Biochemist: The target is a DUF4258 domain-containing protein from Cyanophyceae: MEFEFSHHALEESKKRGIPLELVEAVLANPQQVFKQNEAITVYQSQVTFDNGKKYLIRIFMNTMVDPKKIVTLYRTSQIKRYWRVE

The starting minibinder is: NELVYMTRREMEELMQRALDTANDLLRNGDEETRQKALFFYAQIIAAADEDEESLLEAGEEDEDELYPFPAFMRVIRGFMAFLRRVAAAQ

Here is the predicted structure of the unmutated complex.
């Protein structure tokens, strides 16, 4: 998948301890993908980190530009809140 | 230094109003406005989650208690300033 990081997304990745290789892995094989709005597609996967704890990695992609640009990302323990079951 | 306190319910209501406003700008704004609205949409969601994650790690689950939501409010203040600039350009 062709994409770029925005400056903000690079800062968030470092701040939140989400390695770039993990971001690339989620984008290559996302467990869930859906449109958040007309401009943003969310790519998300459940990932177990080295501490044994499972997080949902959520990547917000601007699809209105080419190459697509990651505008922000984070990990959350609130998996049930964001996981699509339908 | 200027902390605003609200309940988690109030924070979620404010977030939804901000996201609805950003969506309106995505539909109705010029190209520059739409790009900035997209940026704020994403930041609002990420900042709200950052603050909620901190509350959950601290064991704070009371919907009626007041919290400052510092990351969320920082982004909201930036979004409000952006909205004022959009209105002034009209």
């Amino acid at each position: 998948m062709e994409f770029e990081f925005s400056h903000h997304a690079l800062e968030e990745s470092k701040k939140r301890g989400i390695p770039l290789e993990l971001v690339e892995a989620v984008l290559a094989n996302p467990q869930q993908v859906f449109k958040q709005n007309e401009a943003i597609t969310v790519y998300q996967s459940q990932v177990t980190f080295d501490n044994g704890k499972k997080y949902l990695i959520r990547i917000f992609m601007n699809t209105m530009v080419d190459p697509k640009k990651i505008v922000t990302l984070y990990r959350t323990s609130q998996i049930k809140r964001y996981w699509r079951v339908e | 230094n200027e902390l605003v306190y609200m309940t988690r319910r109030e924070m979620e209501e404010l977030m939804q109003r901000a996201l609805d406003t950003a969506n309106d700008l995505l539909r109705n704004g010029d190209e520059e406005t739409r790009q900035k609205a997209l940026f704020f949409y994403a930041q609002i969601i990420a900042a709200a989650d950052e603050d909620e994650e901190s509350l959950l790690e601290a064991g704070e689950e009371d919907e009626d208690e007041l919290y400052p939501f510092p990351a969320f409010m920082r982004v909201i203040r930036g979004f409000m300033a952006f909205l004022r600039r959009v209105a002034a350009a009209q």

Structural biologist: Every structure and binding effect we discuss is predicted rather than measured.

Biochemist: Do the binder mutations Y41L and E52P together damage binding?

Structural biologist: They do; predicted binding suffers badly. Y41 hydrogen-bonds to target Q36 and rests against I40, while E52 pairs with target R81. The variant has no reliable placement. Proline may distort the binder's second helix, but either mutation could be responsible.

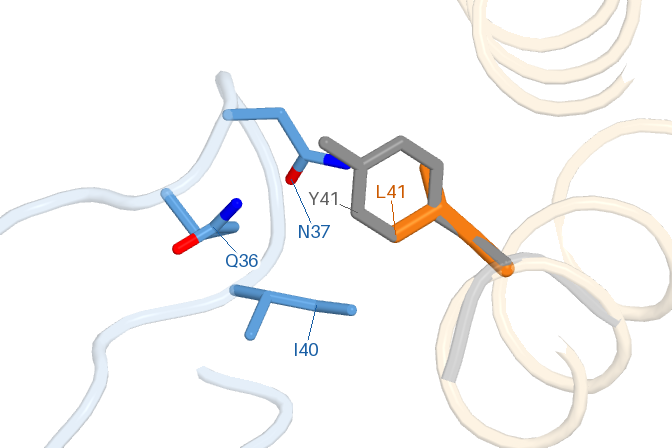
Y41L overlaid on the earlier pose, with the old side chain gray, the new orange, and target Q36, N37 and I40 blue. Each close-up shows one of several predicted models, with close polar atoms joined by dashes; the text follows the consensus of the predictions, so the two can differ.

Biochemist: Is D49M with E50S better, worse or a tie?

Structural biologist: Far worse, with no dependable predicted complex. D49 contacts target Y74 and hydrogen-bonds to T76; E50 forms salt bridges with target K15 and R16. Removing both carboxylates probably costs those polar interactions.

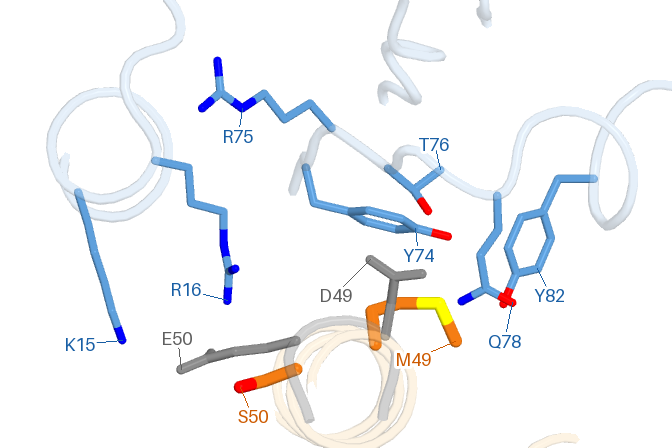
D49M and E50S near target K15, R16, Y74 and T76.

Biochemist: Does A46W disrupt association?

Structural biologist: Yes, modelled association weakens. Alanine's backbone hydrogen bond to target R16 gives way to tryptophan lying against R16 and Y74, and binder E50 loses target K15. The large ring may crowd this polar patch.

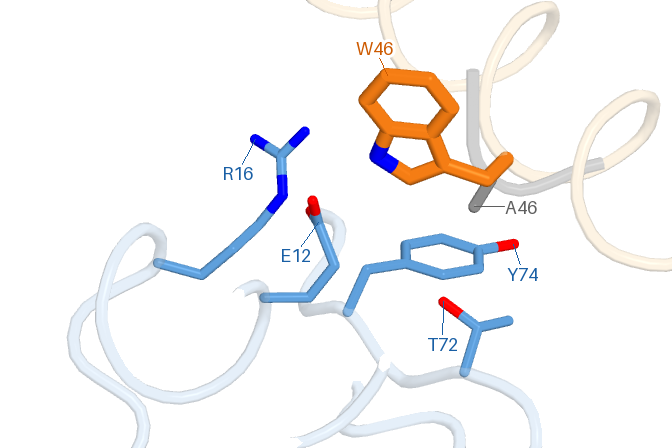
A46W beside target E12, R16, T72 and Y74.

Biochemist: Does the A46Q variant lose affinity?

Structural biologist: No, it gains predicted affinity and becomes the working design. The backbone bond to target R16 goes, but glutamine's amide hydrogen-bonds to target E12 and T72, which may explain the gain. Binder D49 also picks up a bond to target Y82.

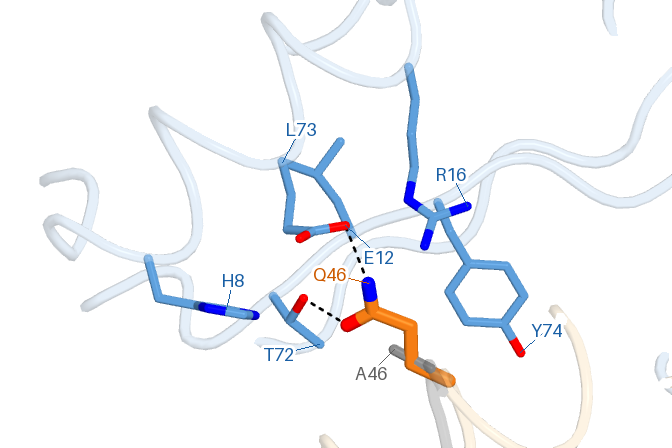
A46Q among target E12, R16, T72 and Y74.

Biochemist: Does A42E improve complementarity?

Structural biologist: No, computed binding worsens sharply, leaving no trustworthy pose. A42 sits against target F60, where a longer, charged side chain probably lacks both room and water.

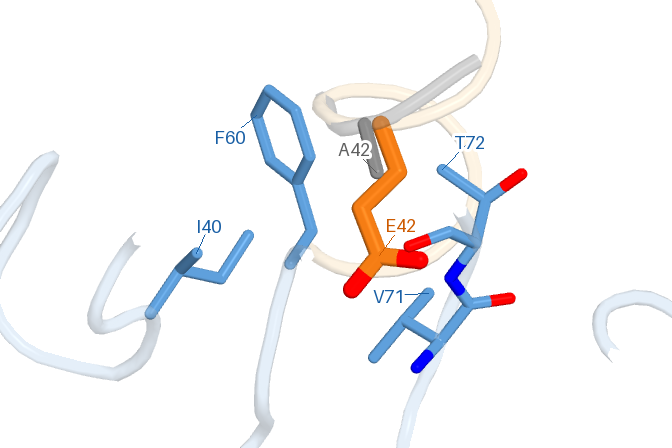
A42E overlaid on the earlier pose, near target I40, F60, V71 and T72.

Biochemist: Assess whether L56T damages binding.

Structural biologist: It doesn't; predicted binding is stable, and we keep leucine. It leans on target Q78, which threonine only grazes, so that contact seems to contribute little.

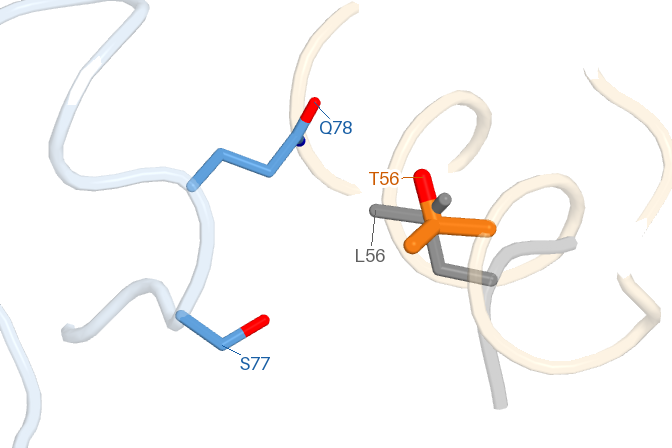
L56T beside target S77 and Q78.

Biochemist: How would you tag M15D with E53N: better, worse or tie?

Structural biologist: Much worse, without a convincing modelled pose. M15 only brushes target R81, whereas E53 hydrogen-bonds to target T76 and S77. Shorter, neutral asparagine may miss those partners, though this round cannot separate the mutations.

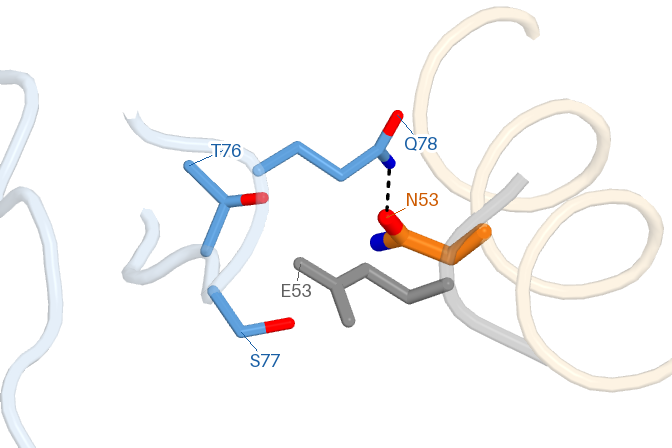
E53N near target T76, S77 and Q78.

Biochemist: Does E2N with L38I disrupt association?

Structural biologist: No, predicted association improves, and both join the working design. Position 2 has no lasting target contact either way. I38 retains leucine's contacts with target A39, I40 and N62 but drops V71. Binder L26 now meets target A39, and binder Q35 hydrogen-bonds to target N62. The helices may seat better, but neither mutation earns sole credit.

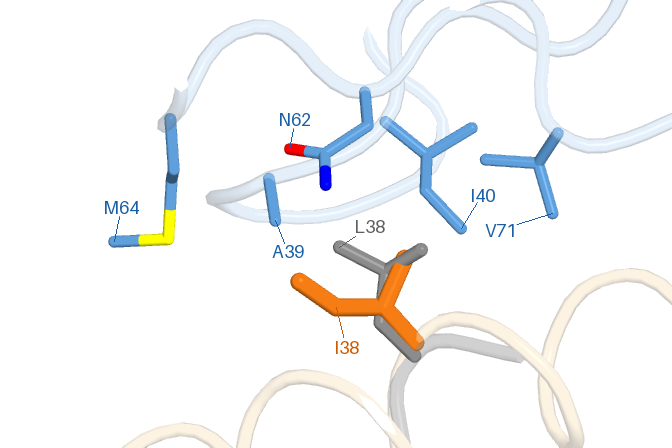
L38I among target A39, I40, N62 and V71.

Biochemist: Does Y41F cost affinity?

Structural biologist: No, computed affinity is preserved; tyrosine stays. Both rings lie against target Q36, N37 and I40, suggesting the hydroxyl is dispensable.

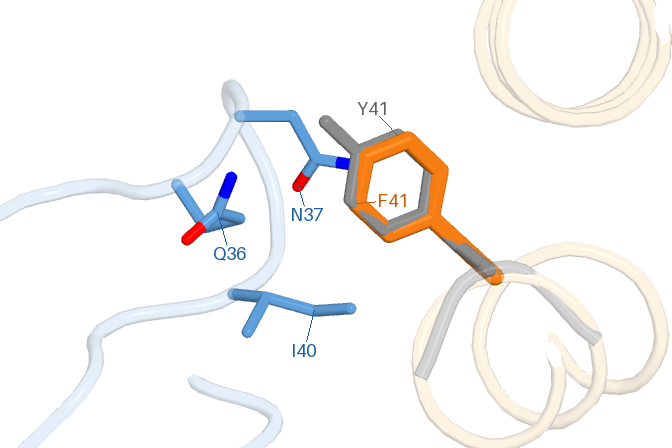
Y41F beside target Q36, N37 and I40.

Biochemist: Does I45V improve the fit?

Structural biologist: No, expected binding is essentially unchanged, so isoleucine remains. Smaller valine gives up target Q36 but still reaches F60, perhaps the more useful hydrophobic contact.

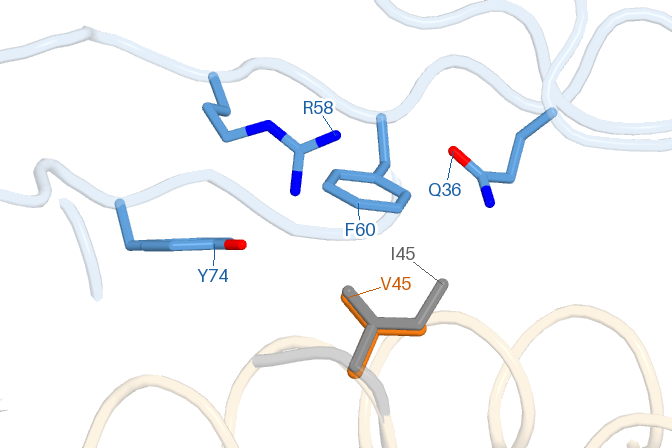
I45V near target Q36, R58, F60 and Y74.

Biochemist: Do Q43S and E53K together harm binding?

Structural biologist: They do; predicted binding falls steeply. Serine loses glutamine's hydrogen bond and packing with target H8. Lysine loses glutamate's bonds to target T76 and S77, merely skimming S77 and Q78. Either loss could matter.

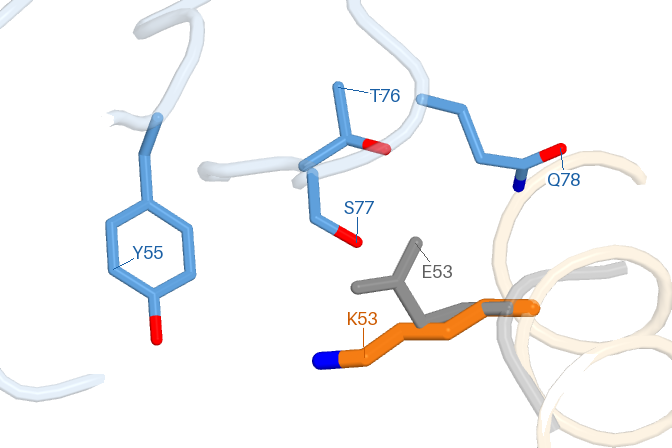
E53K near target Y55, T76, S77 and Q78.

Biochemist: Better, worse or tie for Q46Y?

Structural biologist: Worse, by prediction. Tyrosine keeps the contacts with target E12 and Y74 and trades a hydrogen bond to T72 for one to R16. The contacts alone don't explain the decline; as with tryptophan, bulk may be unwelcome.

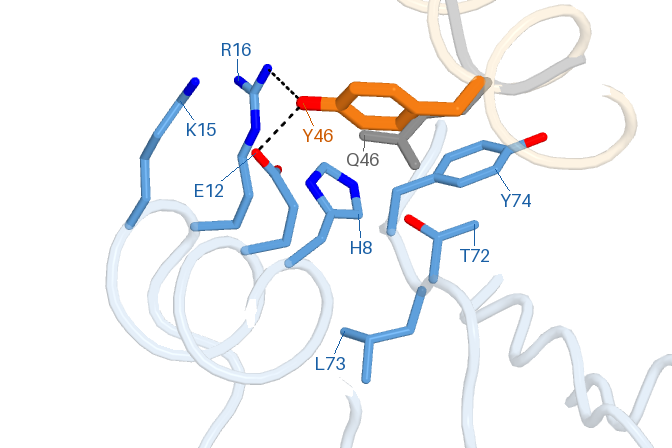
Q46Y among target E12, R16, T72 and Y74.

Biochemist: Does Q46A disrupt association?

Structural biologist: No, modelled association strengthens, and alanine returns to the working design. It still touches target Y74 but loses glutamine's bonds to target E12 and T72. This reverses the earlier preference, and the contacts don't say why. E2N and L38I are now present, so context may matter.

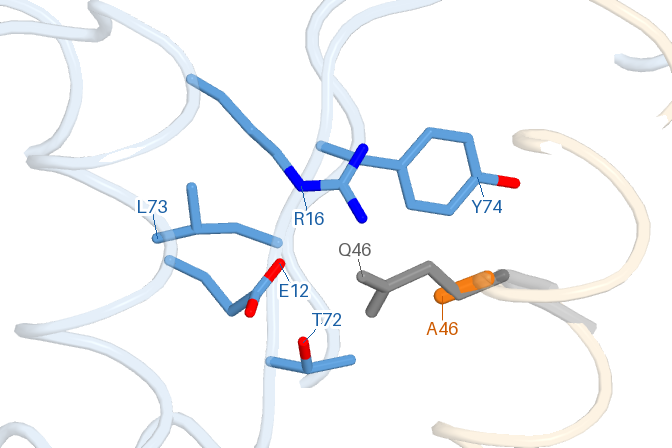
Q46A beside target E12, R16, T72 and Y74.

Biochemist: Does the Y41N variant lose affinity?

Structural biologist: Yes, the predicted loss is large. Tyrosine spans target Q36, N37 and I40, while asparagine reaches only I40. A small amide probably cannot replace the ring's broad surface.

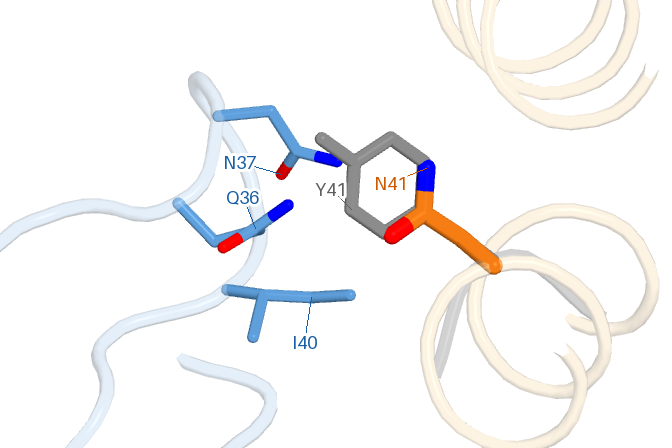
Y41N near target Q36, N37 and I40.

Biochemist: Does L26A with Y41E improve complementarity?

Structural biologist: No, computed binding is far poorer. Alanine loses leucine's contact with target A39. Glutamate touches target I40 and hydrogen-bonds to N37 but leaves Q36, and binder N23 loses its own bond to target N37. Losing the ring is a plausible cause, though L26A may contribute.

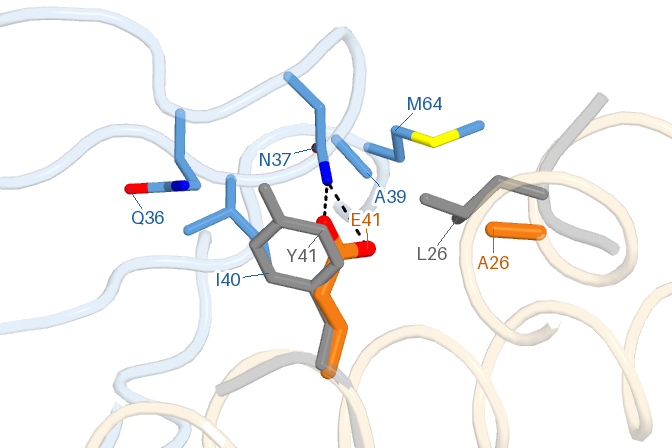
Y41E and L26A near target Q36, N37, A39 and I40.

Biochemist: Assess whether T21I hurts binding.

Structural biologist: It doesn't; predicted binding holds, and threonine stays. Neither residue at this first-helix position makes sustained contact with the target.

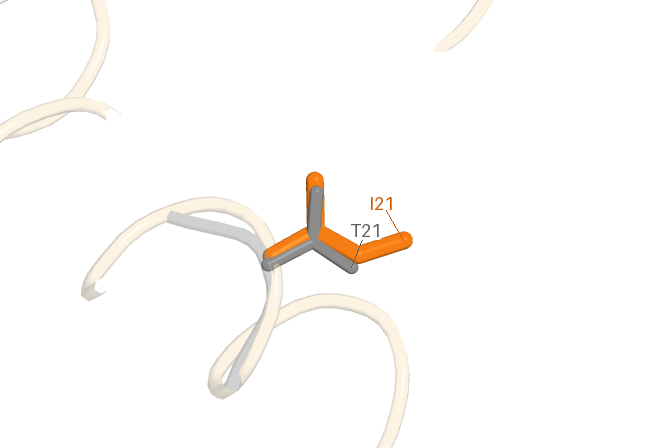
T21I, with no target residue close enough to draw.

Biochemist: And I38A: better, worse or tie?

Structural biologist: A predicted tie, so isoleucine is retained. Alanine keeps target I40 but loses A39 and N62. Binder L26 gains contacts with target N37, E38 and M64, possibly compensating.

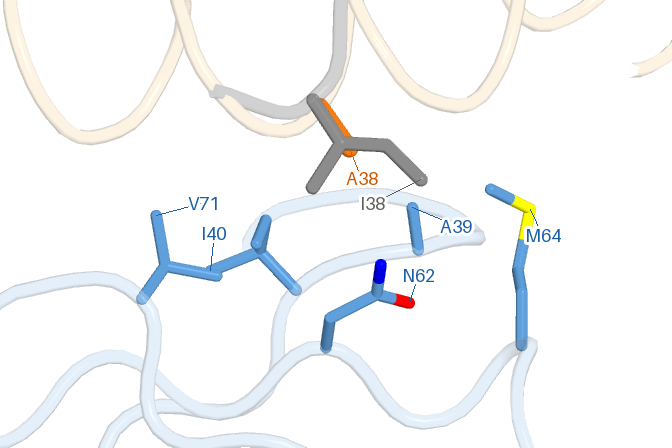
I38A among target A39, I40, N62 and M64.

Biochemist: Which design is best overall?

Structural biologist: The one carrying E2N and L38I, with position 46 back at alanine. It is predicted to bind far better than the start: NNLVYMTRREMEELMQRALDTANDLLRNGDEETRQKAIFFYAQIIAAADEDEESLLEAGEEDEDELYPFPAFMRVIRGFMAFLRRVAAAQ

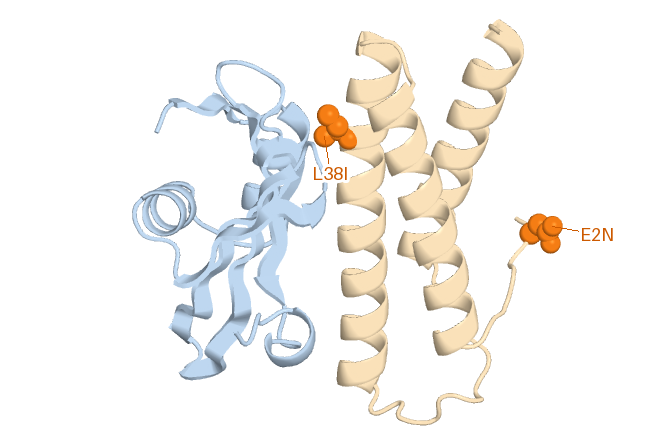
The final complex, with the target pale blue, the binder pale orange, and side chains differing from the start as orange spheres.

Biochemist: What does this target want from a binder?

Structural biologist: The predictions favor an interface carried mainly by the binder's second helix. It offers an aromatic ring at 41 across target Q36, N37 and I40, a small residue at 42 against target F60, and a branched hydrophobic one at 45. Position 46 suits alanine or glutamine, depending on context, while 38 and 56 tolerate smaller side chains.

They also favor keeping the polar contacts: binder Q43 with target H8, D49 with target T76, E50 with target R16, and E53 with target T76 and S77, although that evidence comes from paired mutations. They argue against removing the ring at 41, putting glutamate at 42, placing bulky aromatics at 46, or stripping the helix of its acidic side chains.